# Exploring a minibinder against the core-binding domain of a XerD-like recombinase

Our target was the core-binding domain of a XerD-like tyrosine recombinase from *Streptococcus suis*: MKQAIESFIQSKKVSVNSQKSYTYDLQQFVTVTKGEISQQSLLVYQQSLLDLKPAAQKRKMSAVNQFLYFLY

We began with this 78-residue minibinder: MTKKEFLAIAENDLDTAGFVVQFIGAMIKLYEDEADDDKELSKLIKKYKKLEKKFEKEPKTTFKEAMKVGKKIDKLIN

Predicted starting complex, target first:
Amino acid sequence: MKQAIESFIQSKKVSVNSQKSYTYDLQQFVTVTKGEISQQSLLVYQQSLLDLKPAAQKRKMSAVNQFLYFLY
Amino acid sequence: MTKKEFLAIAENDLDTAGFVVQFIGAMIKLYEDEADDDKELSKLIKKYKKLEKKFEKEPKTTFKEAMKVGKKIDKLIN
Repeated sequence: MKQAIESFIQSKKVSVNSQKSYTYDLQQFVTVTKGEISQQSLLVYQQSLLDLKPAAQKRKMSAVNQFLYFLY
Repeated sequence: MTKKEFLAIAENDLDTAGFVVQFIGAMIKLYEDEADDDKELSKLIKKYKKLEKKFEKEPKTTFKEAMKVGKKIDKLIN
């Protein structure tokens, strides 16, 4: 998963600060999901976001969804 | 997880594929209030909700279309 995330970030053609934000959000996704996409791992990830401010939830969910579109 | 492994989920693990569609749908729902003033975004969100309901009947076709519509929504949001 980490190599796929690196490829995704290089494909984005965004600023260094945006690349850092994507990297941070997707590394947290890998940590919480243990690098696996399953019904349980995605549920655990969604629950880990519930205490965050709405803007942070939106940013992290958007980063993960863009990564999923890249994988497909 | 690799691209190959993710594509295998989409084709062979329909329970996980269905939850991926719902997971994307949960993100899209966070933007519904912003859609009230955006006719294109509202149309795409409505289309995505229909795809979520259609998944059980036509899983492979619906998954592919959900990924396309979700990507379009994401471009309008970001």

Let's first walk around the site. The binder's helix 1 lay against a hydrophobic patch formed by target Ile37, Leu68, Leu71 and Tyr72. Helix 2 ran from target Ile37 and Gln39, past Gln46 and Met61, to Lys58. Helix 4 covered target Tyr69 and Tyr72 and reached the polar Ser62 and Gln66.

Each effect rests on a model's assessment of a predicted interface, so structures and outcomes alike were computed, not measured. In each round, a script made changes to the best design so far, which I'll call the working design.

## Round 1: p.Thr16Asn/p.Lys71Ile

The p.Thr16Asn/p.Lys71Ile variant was predicted to bind far less strongly than the starting design, which we kept. Binder Thr16 had rested on target Ile37 and Ser38, and binder Lys71 on target Tyr69. The variant could not be placed reliably, leaving no new contacts to show which change mattered.

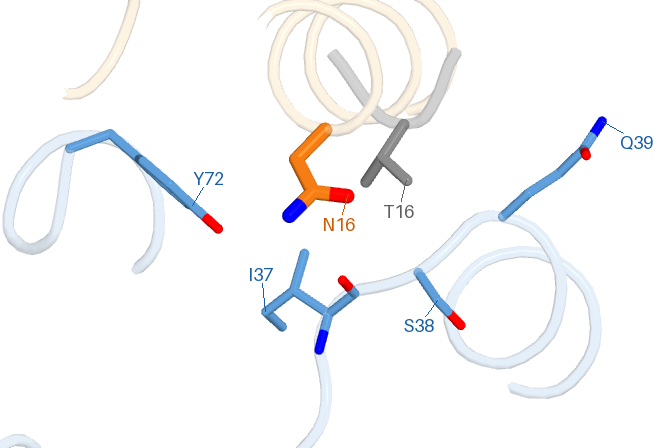
Here is p.Thr16Asn, with the old side chain gray, the new one orange, and target Ile37, Ser38, Gln39 and Tyr72 blue. Dashes in these pictures mark polar contacts in a single prediction; the text follows the consensus of the predictions, so the two can differ.

## Round 2: p.Phe19Gln/p.Phe63Leu

The changes were p.Phe19Gln/p.Phe63Leu, and the predicted hold was tighter, so this became the working design. On binder helix 2, Phe19 had lain against target Gln39, Leu42 and Leu43. The glutamine kept the first two and hydrogen-bonded to target Gln46, perhaps suiting this partly polar surface better. Nearby, binder Thr16 gained a hydrogen bond to the backbone of target Gln39. On helix 4, Leu63 only grazed target Tyr72, where the phenylalanine had packed. We can't credit either change separately.

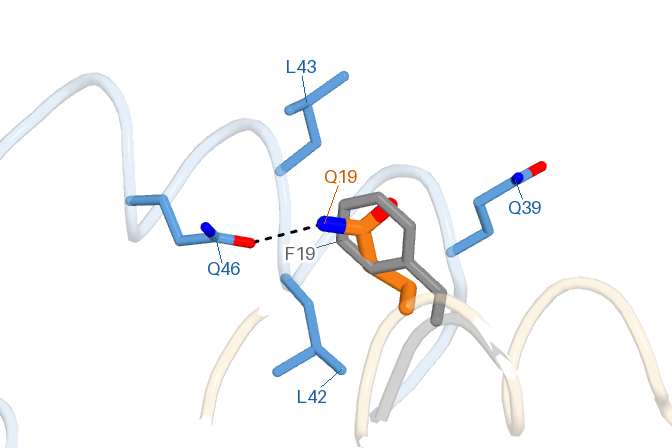
This is p.Phe19Gln beside target Gln39, Leu42, Leu43 and Gln46.

## Round 3: p.Ile9Lys/p.Glu34Leu/p.Leu63Thr

The binder bearing p.Ile9Lys/p.Glu34Leu/p.Leu63Thr was predicted to stick far worse than the working design. No trustworthy arrangement emerged. Binder Ile9 and Leu63 had only brushed the target, but Glu34 had formed a salt bridge with target Lys58. Leucine cannot do that, which may have contributed.

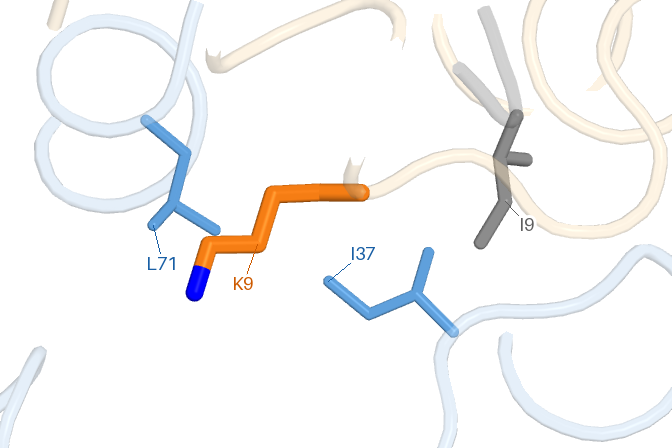
We see p.Ile9Lys near target Ile37 and Leu71, with the variant laid onto the earlier pose.

## Round 4: p.Lys3Glu/p.Phe6Gln/p.Ile24Ala

With p.Lys3Glu/p.Phe6Gln/p.Ile24Ala, computed binding came out weaker than for the working design. Binder Lys3 had leaned on target Phe70 and Leu71, and binder Phe6 had spanned the hydrophobic patch. Neither replacement held a steady contact, whereas binder Ala24 still reached target Tyr69. That suggested helix 1 had lost its grip.

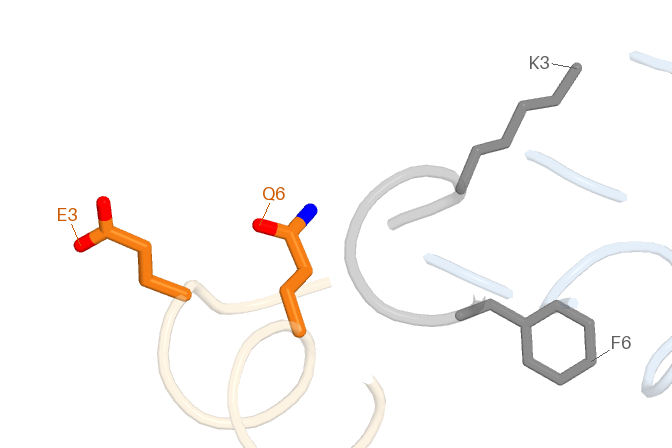
Here are p.Phe6Gln and p.Lys3Glu, with the old binder laid onto the new pose and no target residue close enough to draw.

## Round 5: p.Phe6Asn/p.Leu7Arg

With p.Phe6Asn/p.Leu7Arg in place, the binder was expected to bind far worse. Its Asn6 hydrogen-bonded to the backbone of target Leu71 but no longer covered the patch, and its Arg7 lost the leucine's contact with target Tyr72. A polar bond was apparently poor compensation for buried hydrophobic surface.

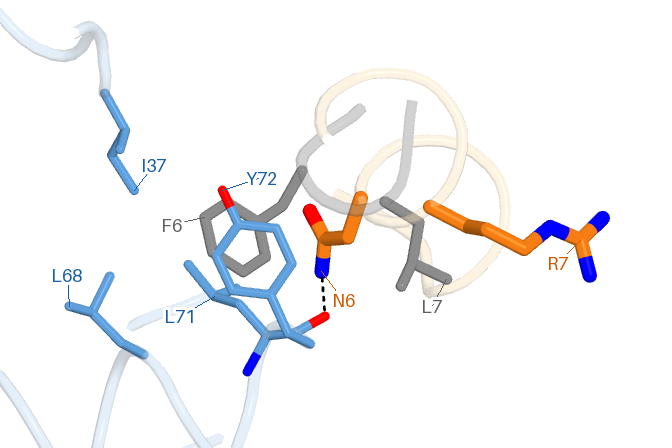
These are p.Phe6Asn and p.Leu7Arg with target Ile37, Leu68, Leu71 and Tyr72.

## Round 6: p.Lys3Phe

With p.Lys3Phe, the binder underperformed the working design by a wide predicted margin. The lysine had touched target Phe70 and Leu71; the ring lay on Leu71 and Tyr72 instead. That modest shift doesn't explain so large a loss.

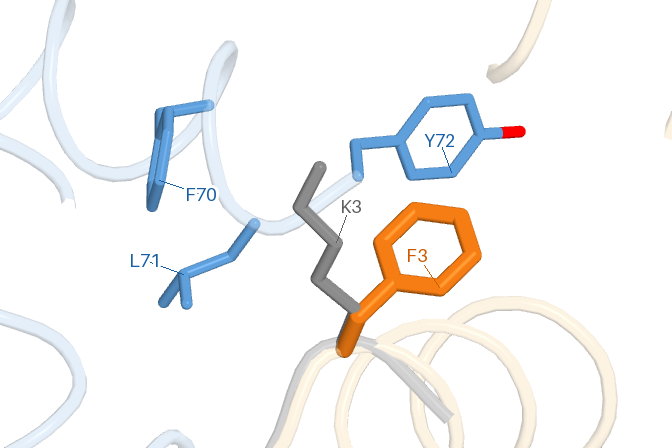
This view shows p.Lys3Phe with target Phe70, Leu71 and Tyr72.

## Round 7: p.Lys71Gln/p.Asp74Ser

The p.Lys71Gln/p.Asp74Ser variant was modelled as binding less strongly than the working design. On binder helix 4, Gln71 kept target Tyr69 and added Gln66. Binder Ser74 bonded to target Ser62 through its backbone, but lacked the aspartate's contact with Tyr69. That tyrosine also lost binder Ile24 and its hydrogen bond to binder Gly70, so poorer engagement there may have been the cost.

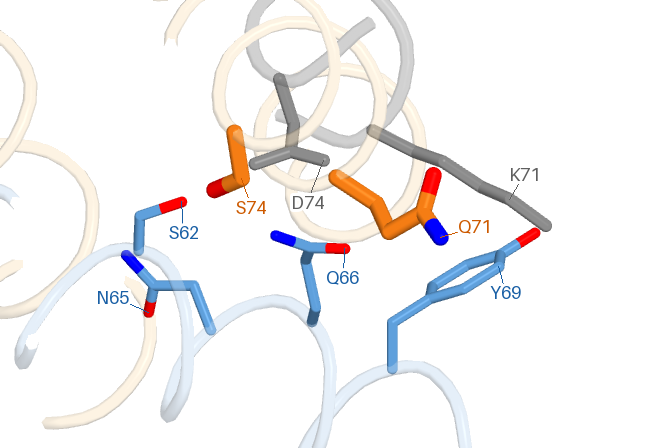
Here are p.Asp74Ser and p.Lys71Gln with target Ser62, Asn65, Gln66 and Tyr69.

## Round 8: p.Lys3Met/p.Phe6Tyr/p.Leu30Arg

The changes were p.Lys3Met/p.Phe6Tyr/p.Leu30Arg, and the computed hold was far looser. Binder Leu30 had rested on target Gln57 and Lys58; the arginine hydrogen-bonded to Gln57 and touched target Met61. On helix 1, however, Met3 found no steady partner, Tyr6 only skimmed target Leu71, and Leu7 left target Tyr72. Perhaps the patch could not accommodate the added hydroxyl.

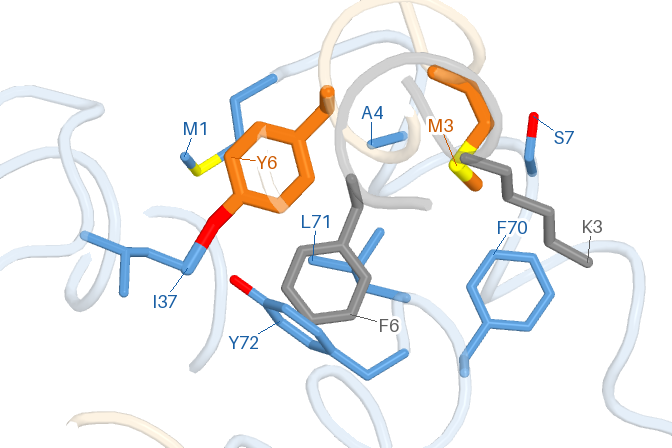
We see p.Phe6Tyr and p.Lys3Met near target Ile37, Phe70, Leu71 and Tyr72, with the old binder laid onto the new pose.

## Round 9: p.Met27Trp

The binder bearing p.Met27Trp was predicted to stick better, and became the working design. In the middle of helix 2, the methionine had touched target Met61 and Asn65. Tryptophan spread across target Lys58, Met61 and Ser62 and hydrogen-bonded to the Lys58 backbone, while binder Asp74 gained a hydrogen bond to target Gln66. This change came alone and earned the credit, probably because the broad indole ring fitted this stretch of target helix more fully.

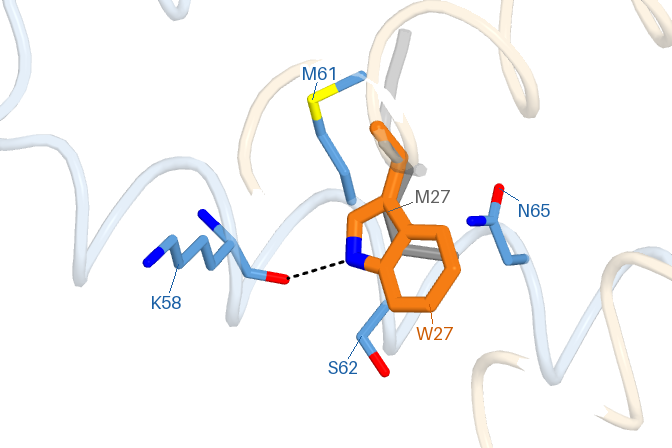
This is p.Met27Trp beside target Lys58, Met61, Ser62 and Asn65.

## Round 10: p.Asp15Glu

With p.Asp15Glu, predicted binding came out about equal to that of the working design, which we kept. Both acids rested on target Gln39, so the extra methylene seemed to offer nothing new.

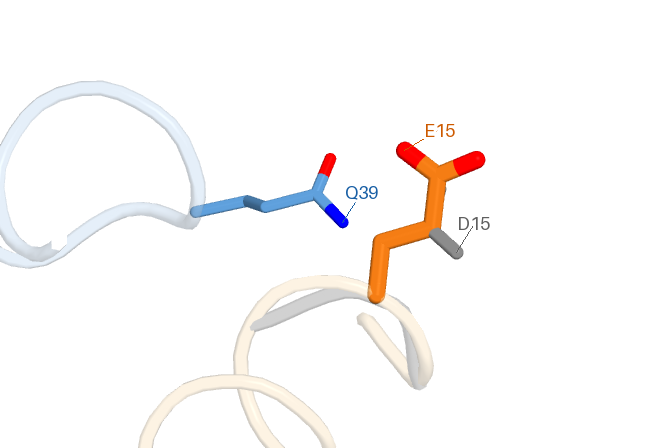
Here is p.Asp15Glu next to target Gln39.

## Round 11: p.Phe6His/p.Asp74Asn

With p.Phe6His/p.Asp74Asn in place, the prediction pointed to far worse binding. Binder Phe6 had covered the hydrophobic patch, and binder Asp74 had hydrogen-bonded to target Ser62 and Gln66. A more polar ring or the lost charge could have hurt, but the variant's position was too uncertain to say.

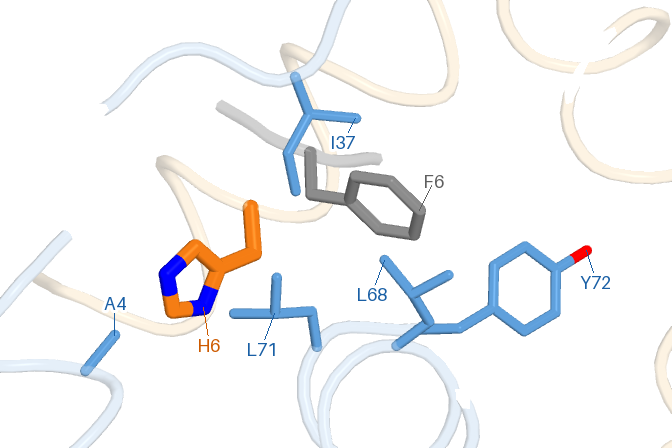
We see p.Phe6His near target Ile37, Leu68, Leu71 and Tyr72, with the variant laid onto the earlier pose.

## Round 12: p.Met1Glu/p.Phe23Trp

With p.Met1Glu/p.Phe23Trp, the binder fell far short of the working design in predicted binding. Its Glu1 lost the methionine's contact with target Ile37. Its Trp23 still lay on target Tyr45, Gln46, Met61 and Val64, and now hydrogen-bonded to Asn65, but binder Trp27 lost its bond to target Lys58. Either crowding between the tryptophans or a charge near the hydrophobic patch might have been responsible.

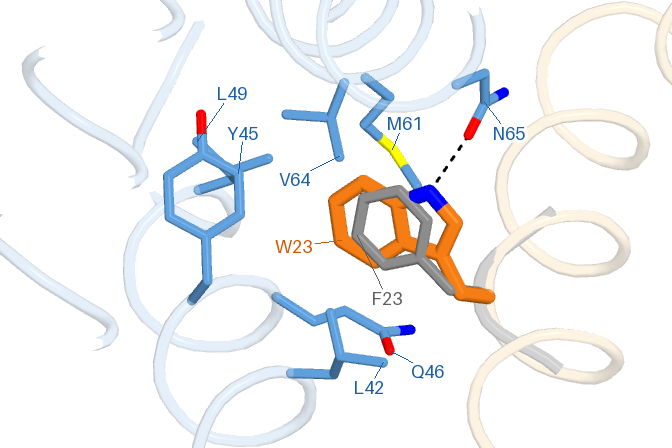
This view shows p.Phe23Trp among target Tyr45, Gln46, Met61, Val64 and Asn65.

## Round 13: p.Lys3Phe/p.Ala10Leu

The p.Lys3Phe/p.Ala10Leu variant was computed to bind less strongly than the working design. Both binder positions kept their partners: target Phe70 and Leu71 for position 3, and target Tyr72 for position 10. Binder Gln19 lost target Leu43. These contacts explained little, although Phe3 had also fared poorly alone.

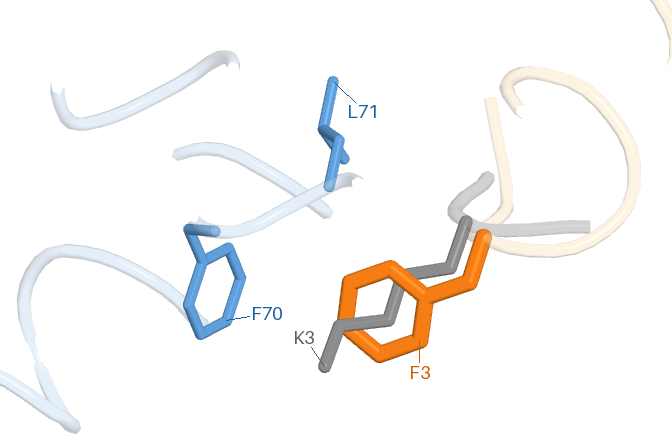
Here is p.Lys3Phe beside target Phe70 and Leu71.

## Round 14: p.Glu34Arg/p.Met67Gln

The changes were p.Glu34Arg/p.Met67Gln, and the modelled hold was far looser. Without a dependable complex, we can only reason from the old contacts. Binder Arg34 put a positive charge where glutamate had paired with target Lys58. Binder Gln67 put an amide where methionine had nestled against target Leu68, Tyr69 and Tyr72. Either could have been costly.

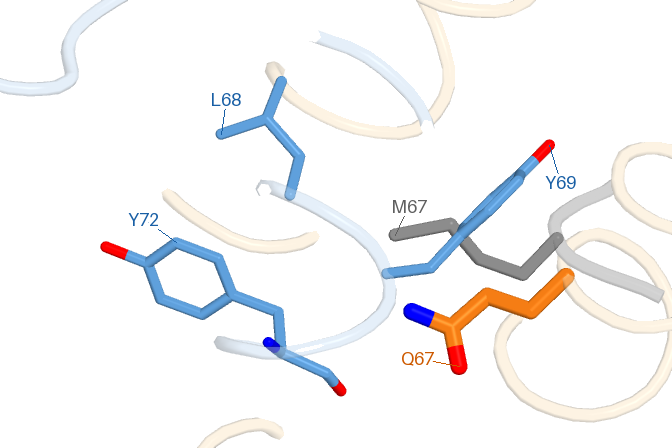
This is p.Met67Gln with target Leu68, Tyr69 and Tyr72.

## Round 15: p.Ala26Ser/p.Ile28Ala/p.Leu63Phe

The binder bearing p.Ala26Ser/p.Ile28Ala/p.Leu63Phe was expected to stick better, and all three changes entered the working design. Binder Ala26 had hardly reached target Gln46 and Met61, whereas serine hydrogen-bonded to Gln46. Position 28 had no steady target contact before or after, and the restored Phe63 lay on target Tyr72, as the leucine by then did. The new bond may have helped, though no change was isolated. Notice that the gain came despite binder Trp27 and Asn78 losing their hydrogen bonds to target Lys58 and Ser62, respectively.

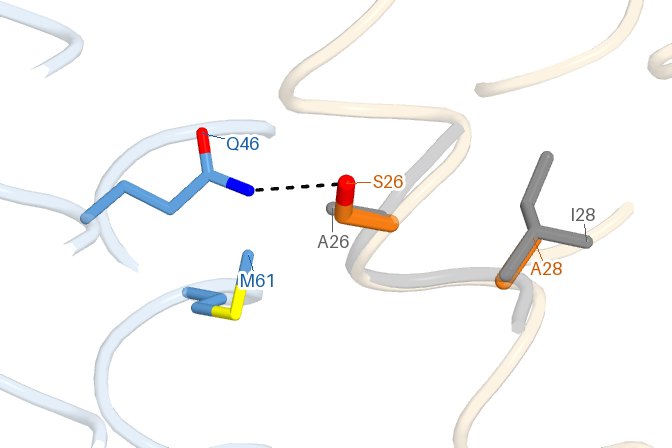
These are p.Ala26Ser and p.Ile28Ala, with target Gln46 and Met61.

## Round 16: p.Phe6Tyr/p.Phe23Met

With p.Phe6Tyr/p.Phe23Met, predicted binding came out far weaker than for the working design. Binder Tyr6 kept target Ile37 and Leu71 but lost Leu68 and Tyr72. Binder Met23 touched target Leu42 and Gln46, giving up Tyr45, Met61, Val64 and Asn65. Thinner packing at both sites was a likely cause.

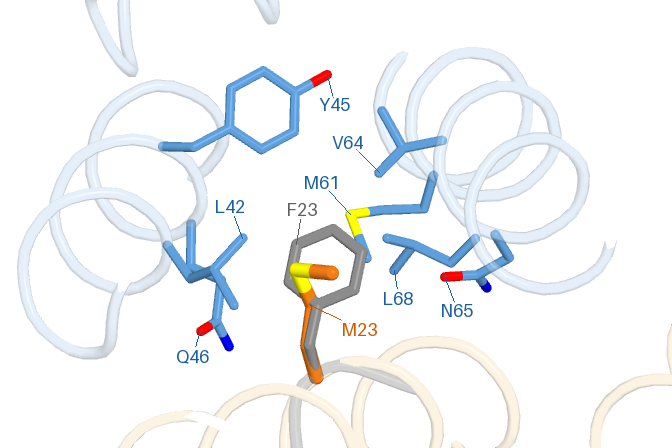
Here is p.Phe23Met among target Leu42, Tyr45, Gln46, Met61, Val64 and Asn65.

## Round 17: p.Ile9Leu

With p.Ile9Leu in place, the binder was expected to bind worse. The isoleucine had just brushed target Ile37, and leucine made no lasting contact. Binder Phe6 also lost Ile37, and binder Ile24 lost target Tyr69, although a few contacts formed elsewhere. Isoleucine's branching may have helped seat helix 1.

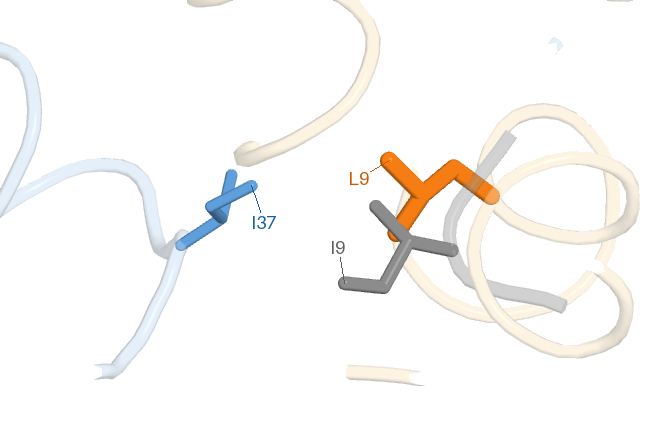
This view shows p.Ile9Leu near target Ile37.

## Round 18: p.Phe6Val/p.Asp15Thr

With p.Phe6Val/p.Asp15Thr, the binder was predicted to underperform the working design severely. Its Val6 reached only target Leu71, probably being too small to span the patch. Its Thr15 kept the aspartate's contact with target Gln39, but neighboring Thr16 lost its hydrogen bond there, so both changes may have contributed.

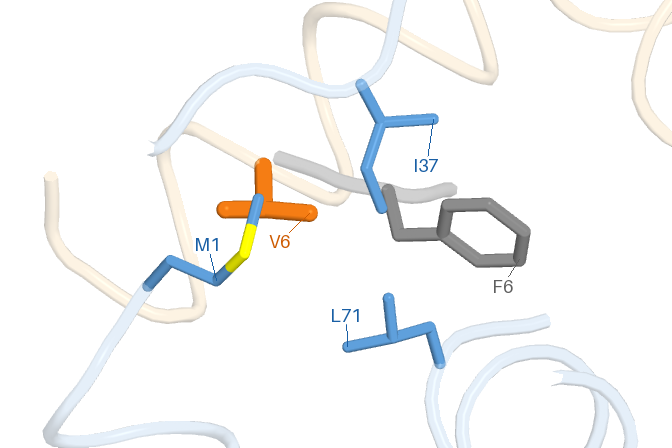
We see p.Phe6Val near target Met1, Ile37 and Leu71, with the old binder laid onto the new pose.

## Round 19: p.Phe6His/p.Leu30Ile

The p.Phe6His/p.Leu30Ile variant was predicted to bind far less strongly than the working design, and could not be positioned with confidence. Histidine again replaced the ring covering the hydrophobic patch, making it the natural suspect. Still, binder Leu30 had lain on target Gln57 and Lys58, and we can't rule out its replacement.

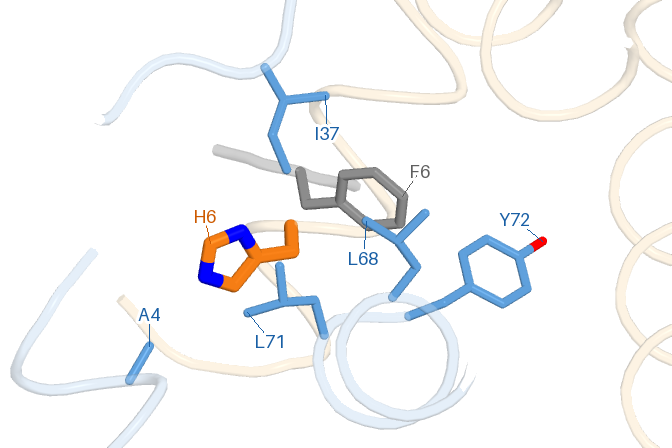
Here is p.Phe6His near target Ala4, Ile37, Leu68, Leu71 and Tyr72, with the variant laid onto the earlier pose.

## What this target wants from a binder

The best design came from round 15, with predicted binding far better than at the start. It carried p.Phe19Gln/p.Ala26Ser/p.Met27Trp/p.Ile28Ala, position 63 having returned to phenylalanine, and its interface was modelled with confidence.

Its sequence was: MTKKEFLAIAENDLDTAGQVVQFIGSWAKLYEDEADDDKELSKLIKKYKKLEKKFEKEPKTTFKEAMKVGKKIDKLIN

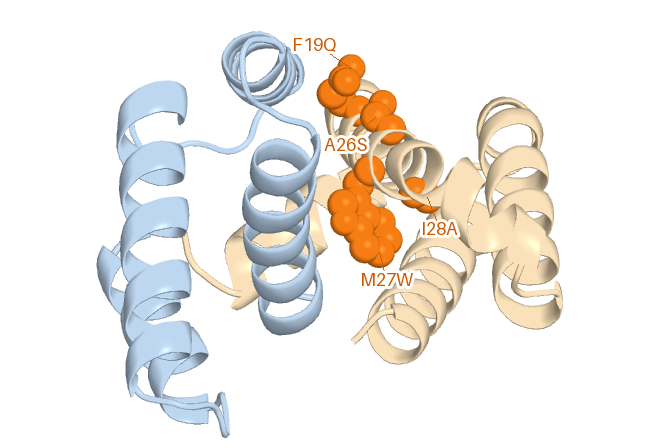
This is the whole final complex, with the target pale blue, the binder pale orange, and side chains that differ from the start as orange spheres.

So what did the predictions favor? On binder helix 1, they favored Phe6 across target Ile37, Leu68, Leu71 and Tyr72, supported by Leu7 and Ile9. Every variant with a smaller or more polar residue at position 6 fared worse, even with tyrosine, although each carried other changes too.

On helix 2, they favored Phe23 and Trp27 around target Met61, with tryptophan the only gain traced to a single change. Beside these rings they favored neutral polar side chains: binder Gln19 by target Gln39, and binder Ser26 bonded to target Gln46. Position 15 accepted either acid.

The favored designs also kept binder Glu34 paired with target Lys58, hydrophobic binder Met67 against target Leu68, Tyr69 and Tyr72, and binder Asp74 bonded to target Ser62 and Gln66. The evidence for these came only from combined changes.

Finally, the predictions argued against putting polar groups on the hydrophobic patch, giving up the salt bridge, or loosening contact with target Tyr69. Nor did they reward bulk for its own sake: phenylalanine at binder position 3 was costly even by itself, and the variant with tryptophan at position 23 also fared poorly.